The surface our binder covers is a patchwork of helices and loops, rich in lysine and arginine, with threonines and other small polar residues in between. It belongs to an arsenate reductase from Pseudomonadota.

Here is the target: MTESTITDKATTTTVYGIKNCDTMKKALGWLDTHGIEFVFHDYKQSGISEQTLAAWVERLGLAKLVNRRGTTWRKLSDNDKEKFGPGKPPADAITMLRNHPSMIKRPIIVRGEACLSGFSEADYSRFFEN

And here is our starting minibinder, 87 residues long: SALEALLRLMREDPELRELARELVENGGIDKELAKKEFDEIFDYIVKNGSEEDLEIIDDNYYYDDEDEEEFDELHKEFIEGIRKFFQ

The binder's third helix lies against target T71, R74 and K75, and its fourth reaches K44, T71 and R106. The following loop meets target R69 and K105, and the fifth helix touches T23. All structures and effects on binding here are a prediction model's presumably reasonable guesses, not measurements. Each candidate is made from the best design so far.

## Candidate 1

We begin with L54W + D59E, which comes out behind in the prediction. Binder L54 normally rests against target T71, while D59 touches target I18 and forms a salt bridge with K44. Both swaps add bulk, which may not fit, but the candidate cannot be placed reliably, and we cannot separate their effects.

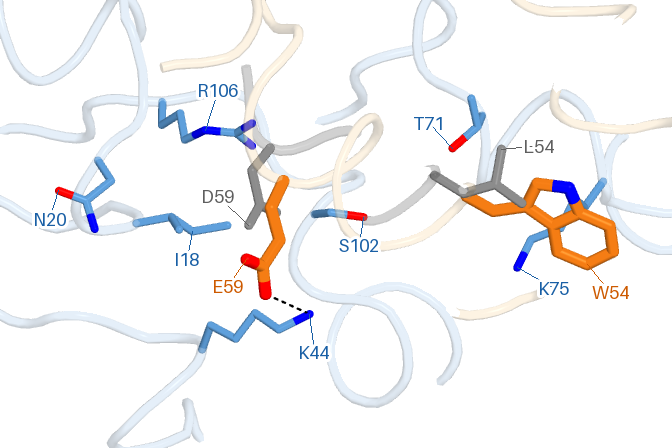
L54W + D59E, with old side chains in gray, new ones in orange, and target residues including I18, K44 and T71 in blue. Each close-up shows one of several predicted models, with close polar atoms joined by dashes; the text follows the consensus of the predictions, so the two can differ.

## Candidate 2

Y62D + E70L is predicted to be tolerated, without a gain. The binder's loop tyrosine lies against target T23, N67, K105 and R106. Aspartate loses K105 but adds a salt bridge to R106 and a hydrogen bond to its backbone. Binder position 70 trades a hydrogen bond with target T23 for packing against F119. These exchanges may cancel out, and we keep neither swap.

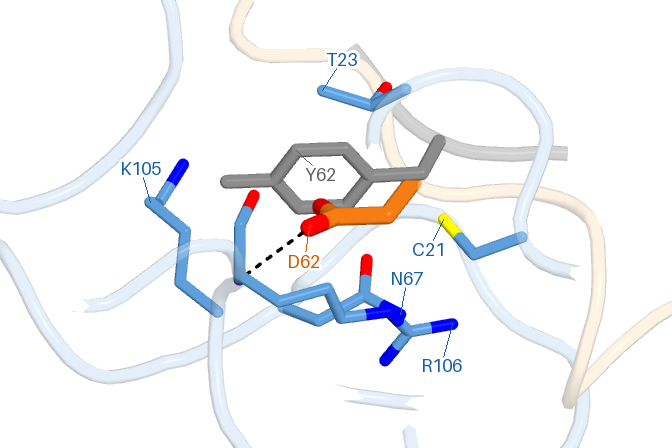
Y62D beside target T23, N67, K105 and R106.

## Candidate 3

F86L is predicted to be harmless, though no better. Neither side chain at this end of the fifth helix stays in contact with the target, which may explain the indifference. We keep phenylalanine.

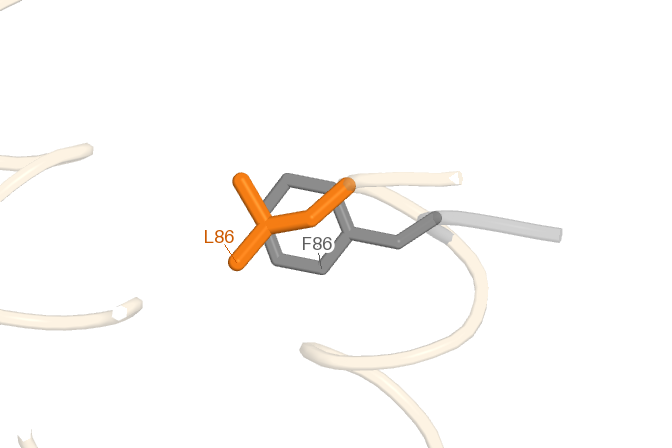
F86L, with no target residue close enough to draw.

## Candidate 4

With D39K + Y61H we get a large predicted loss. Binder D39 pairs with target R74, whereas Y61 only grazes target R69 and G70. Lysine facing arginine suggests repulsion, but no dependable complex emerges, and the histidine could contribute too.

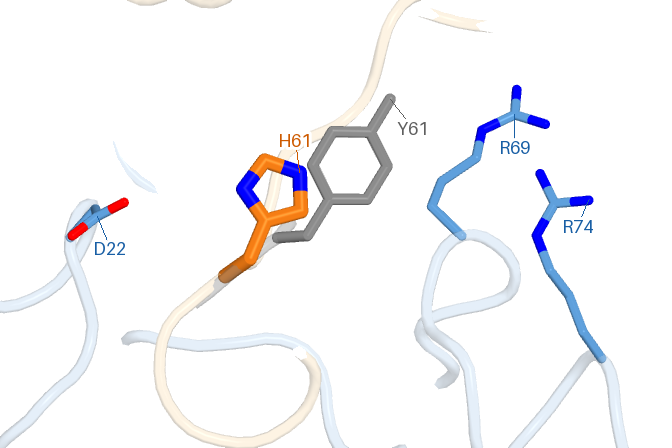
Y61H with target D22, R69 and R74.

## Candidate 5

D58L + Y63E is predicted to be severely damaging. From the fourth helix, binder D58 hydrogen-bonds to the backbone of target T71 and T72 and to the side chains of T72 and S102. A leucine side chain cannot do that. Binder Y63, which touches and hydrogen-bonds to target R69, is replaced as well, so either swap might explain why the binder's placement becomes uncertain.

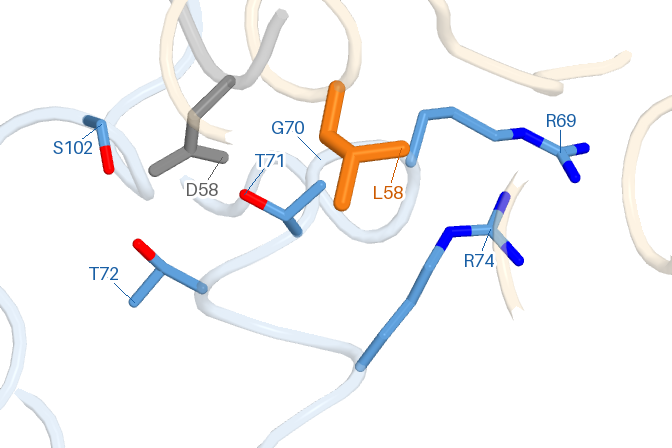
D58L laid onto the earlier design's pose, near target G70, T71, T72 and S102.

## Candidate 6

S1E + D39N comes out far behind in the prediction. The binder's first residue only brushes target D22, although glutamate would put like charges there. Asparagine removes the charge with which binder D39 engages target R74. Both explanations are plausible, and we have no trustworthy structure to decide between them.

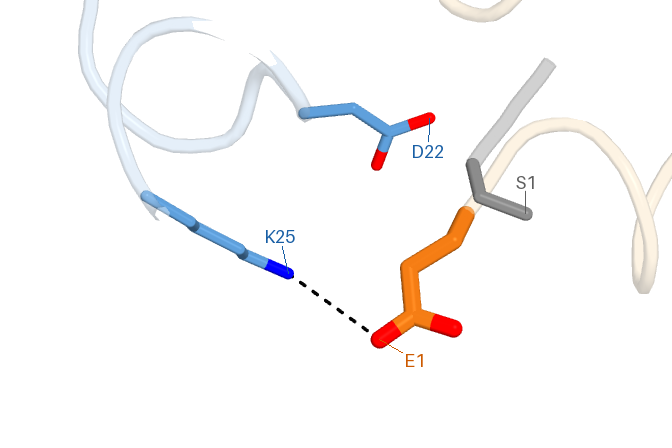
S1E near target D22 and K25.

## Candidate 7

Now E55D, which comes out level in the prediction. The shorter acid in the fourth helix loses its salt bridge with target K44, while binder E66 picks one up with target K64. Perhaps that compensates, or perhaps the original bridge matters little. We leave this swap aside.

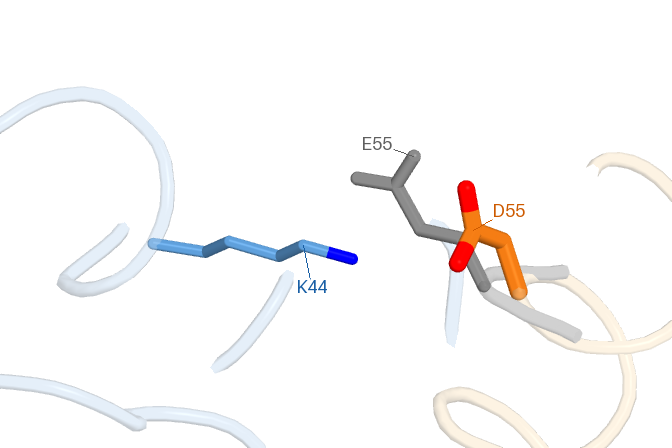
E55D and target K44.

## Candidate 8

D58H + D64Q brings a large predicted loss. Histidine puts a bulky ring where binder D58 bonds to target T71, T72 and S102, and glutamine removes the charge that pairs binder D64 with target K105. The new arrangement is unresolved. Both replacements of D58 have fared badly, which suggests it matters, but each came with a second swap.

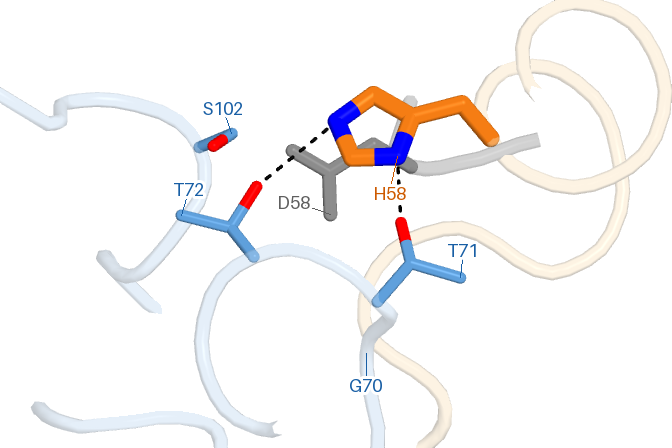
D58H among target G70, T71, T72 and S102.

## Candidate 9

D67S is predicted to be neutral. The loop aspartate only skims target F119, and serine makes no lasting contact. Nearby, binder D65 switches its salt bridge from target R69 to K105, hinting that this loop has alternative partners. We stay with the starting design.

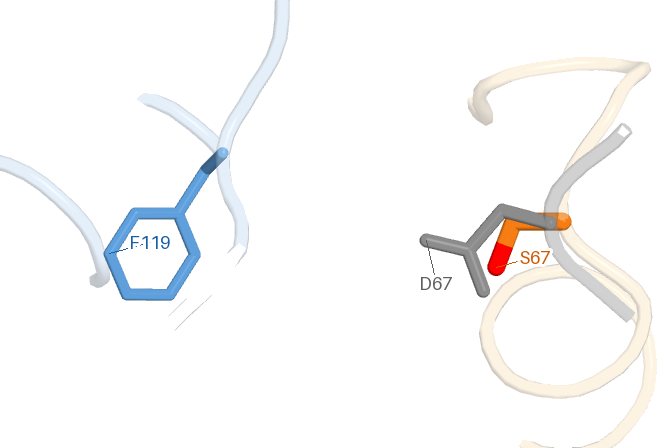
D67S near target F119.

## Candidate 10

Y61R + D65E is predicted to be harmful. Arginine brings positive charge close to target R69, and glutamate lengthens the binder acid that pairs with that same residue. Repulsion or altered reach could be responsible, but the modelled complex is too uncertain to tell.

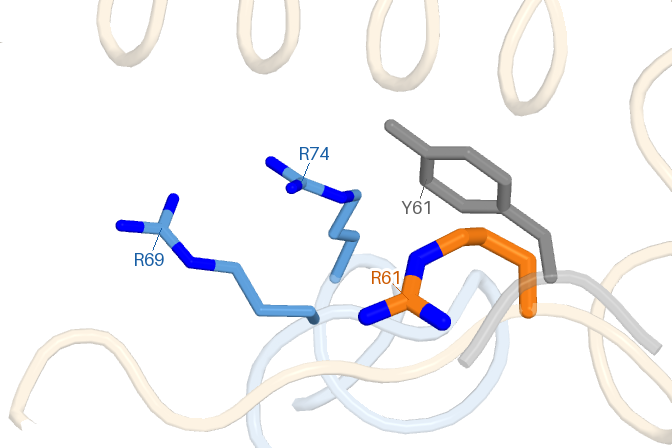
Y61R with target R69 and R74.

## Candidate 11

V46E, on its own, gives a predicted loss. This third-helix valine nestles against target T71, R74 and K75. You might expect those basic residues to welcome an acid, but their long hydrocarbon stems may prefer a compact, nonpolar neighbor. That is an inference, since the candidate has no reliable placement.

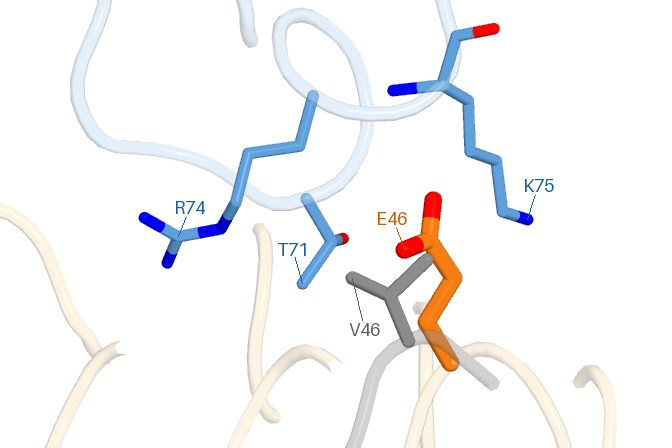
V46E facing target T71, R74 and K75.

## Candidate 12

G28A + K31R comes out ahead in the prediction. These positions, in the binder's second and third helices, have no persistent target contact before or after, so contacts don't explain the result. Alanine generally favors a helix more than glycine does, but we cannot credit either swap alone. We carry both forward.

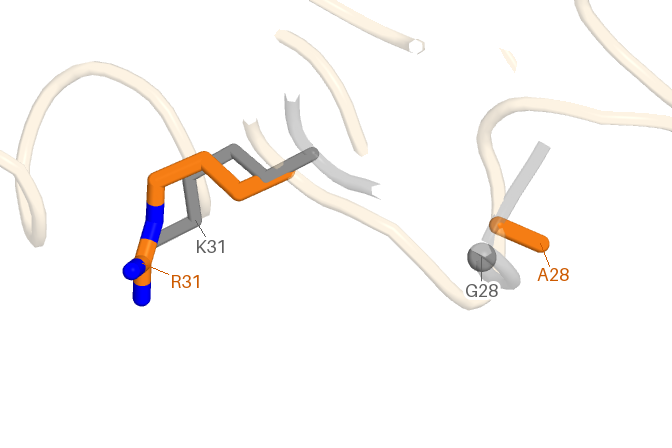
G28A + K31R, with no target residue near enough to show.

## Candidate 13

E70Q + E77Q ties with the best design so far in the prediction. In that design, these fifth-helix acids only graze target T23 and K26, respectively. Binder Q70 hydrogen-bonds to target T23 and the F119 backbone, while Q77 brushes target D22. Extra hydrogen bonds need not mean a net gain, and the pair is dropped.

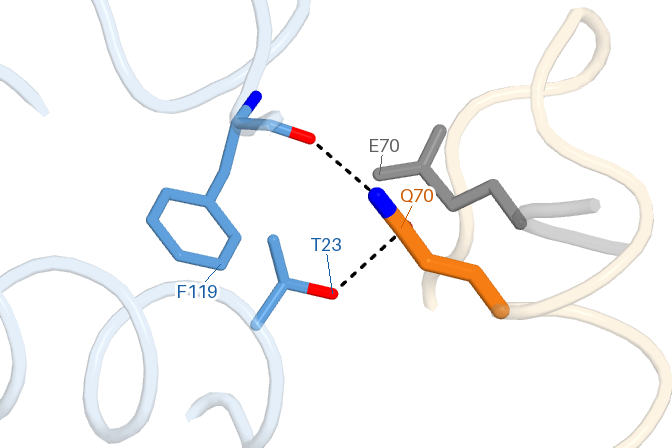
E70Q with target T23 and F119.

## Candidate 14

A5V + E77K delivers a large predicted gain. Binder E77 has only a glancing contact with target K26, but lysine forms a salt bridge with target D22, an acid on this largely basic surface. Binder N60 also settles against target N20. The charge pair is an attractive explanation, yet V5, off the interface in the first helix, might help the fold. Both swaps join the best design so far.

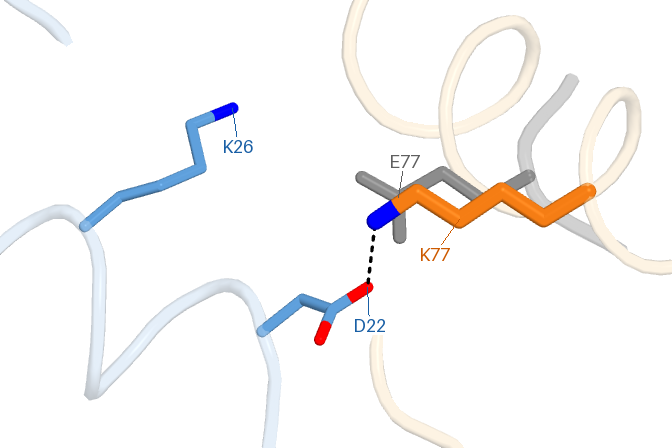
E77K with target D22 and K26.

## Candidate 15

N60A + Y62D is predicted to be very harmful. At binder position 60, packing against target N20 fades to a light touch. Binder D62 keeps the hydrogen bond that tyrosine now makes to the target R106 backbone, but gives up packing against C21 and T23. It also pairs with target K105, while binder D64 loses that bridge. Remember that Y62D was tolerated earlier, so the alanine, the changed background or the absence of E70L may matter.

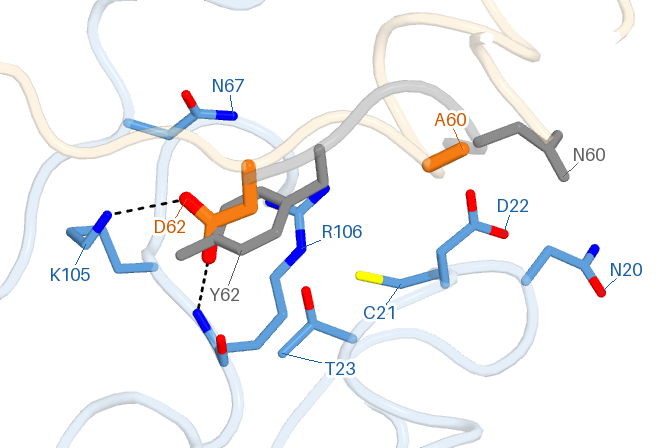
N60A + Y62D near target N20, C21, T23, K105 and R106.

## Candidate 16

L54H + E73Q falls behind in the prediction. Histidine keeps the contacts with target T71 and adds a hydrogen bond to K75. In the fifth helix, however, binder E73's salt bridge with target K26 becomes a hydrogen bond. Binder D58 also shifts its packing from target T72 to G70, and binder N60 slips off target N20. These changes may outweigh the new bond.

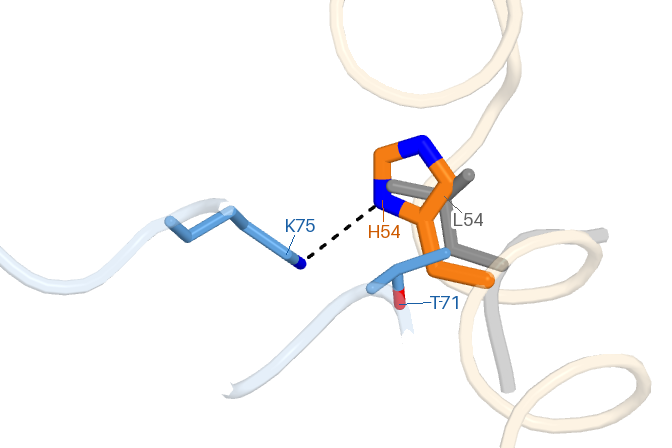
L54H beside target T71 and K75.

## Candidate 17

D67N is predicted to be advantageous. Where aspartate hardly reaches target F119, the binder's new asparagine hydrogen-bonds to its backbone. Binder N60 also exchanges packing against target N20 for a bond to that residue's backbone. An amide can donate a hydrogen bond that aspartate cannot, and the serine we saw earlier may be too short. We keep this swap.

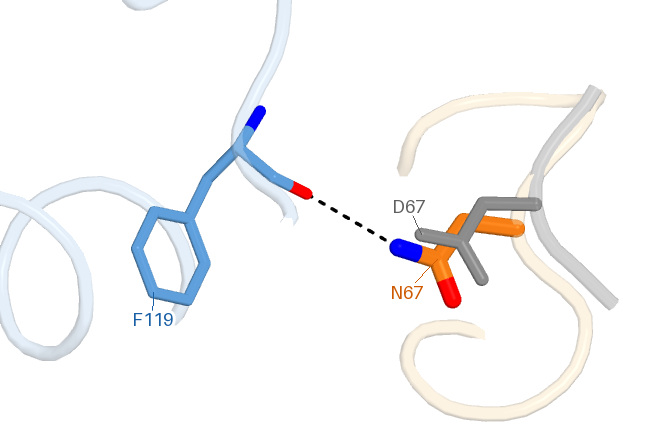
D67N next to target F119.

## Candidate 18

Y62W comes out far behind in the prediction. Tryptophan still lies against target T23, N67, K105 and R106, but loses C21 and the hydrogen bond to the R106 backbone. The bond from binder N67 to target F119 disappears too. Aspartate at position 62 could still bond to R106, so the trouble may be that missing bond together with a larger ring disturbing the loop.

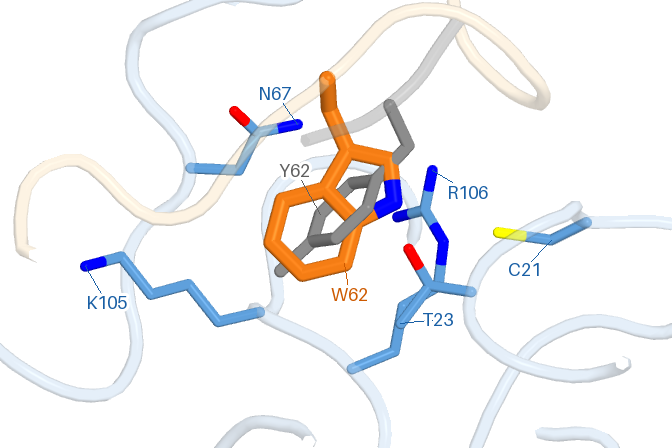
Y62W among target C21, T23, N67, K105 and R106.

## Candidate 19

I29E is predicted to be tolerated, with no advantage. Neither side chain at this second-helix position holds a target contact. Elsewhere, binder Y63 gains a hydrogen bond to target R69, and binder D59 meets target N20 as N60 loses its bond there. Those shifts may balance, and the swap is not kept.

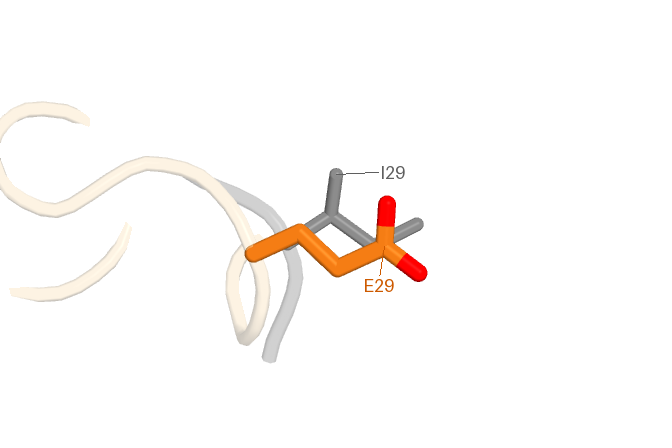
I29E, with no target residue within drawing range.

## What this target wants

The overall best is candidate 17, carrying A5V + G28A + K31R + D67N + E77K. It comes out far ahead of the start in the prediction, with a confidently modelled interface.

Here is its sequence: SALEVLLRLMREDPELRELARELVENGAIDRELAKKEFDEIFDYIVKNGSEEDLEIIDDNYYYDDENEEEFDELHKKFIEGIRKFFQ

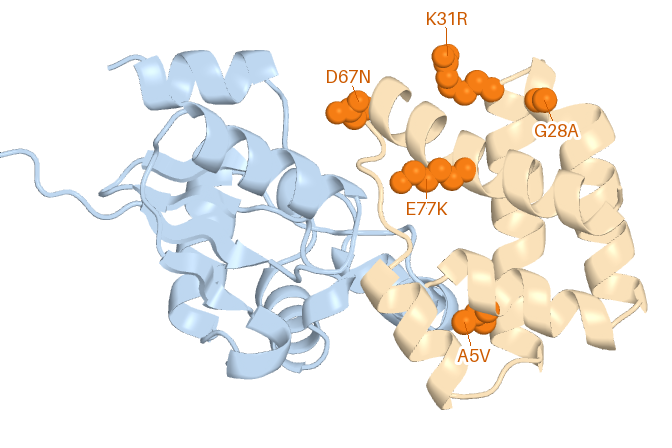
The final complex, with the target in pale blue, the binder in pale orange, and side chains that differ from the start as orange spheres.

The predictions favor a binder that meets this basic surface with well-placed acids: D39 and D43 at target R74, D59 at K44, D64 at K105, D65 at R69, and E73 at K26. In the middle, they favor binder D58, hydrogen-bonded to target T71, T72 and S102. Support for these acids comes from contacts and paired swaps, so their individual worth is uncertain.

Between the charges, they favor fitted packing: compact, nonpolar binder V46 against target T71, R74 and K75, with binder L54 and I57 also on T71. Tyrosine suits binder position 62, where it both packs and bonds to the target R106 backbone. Around that core, the favored design offers an amide at 67 for the target F119 backbone, another at 60 for N20, and lysine at 77 for D22, although that lysine arrived together with V5.

Finally, the predictions argue against glutamate at binder position 46 and tryptophan at 62, and, less directly, against giving up the aspartates at 39 and 58. Even on a positive surface, they favor an acid only where it fits.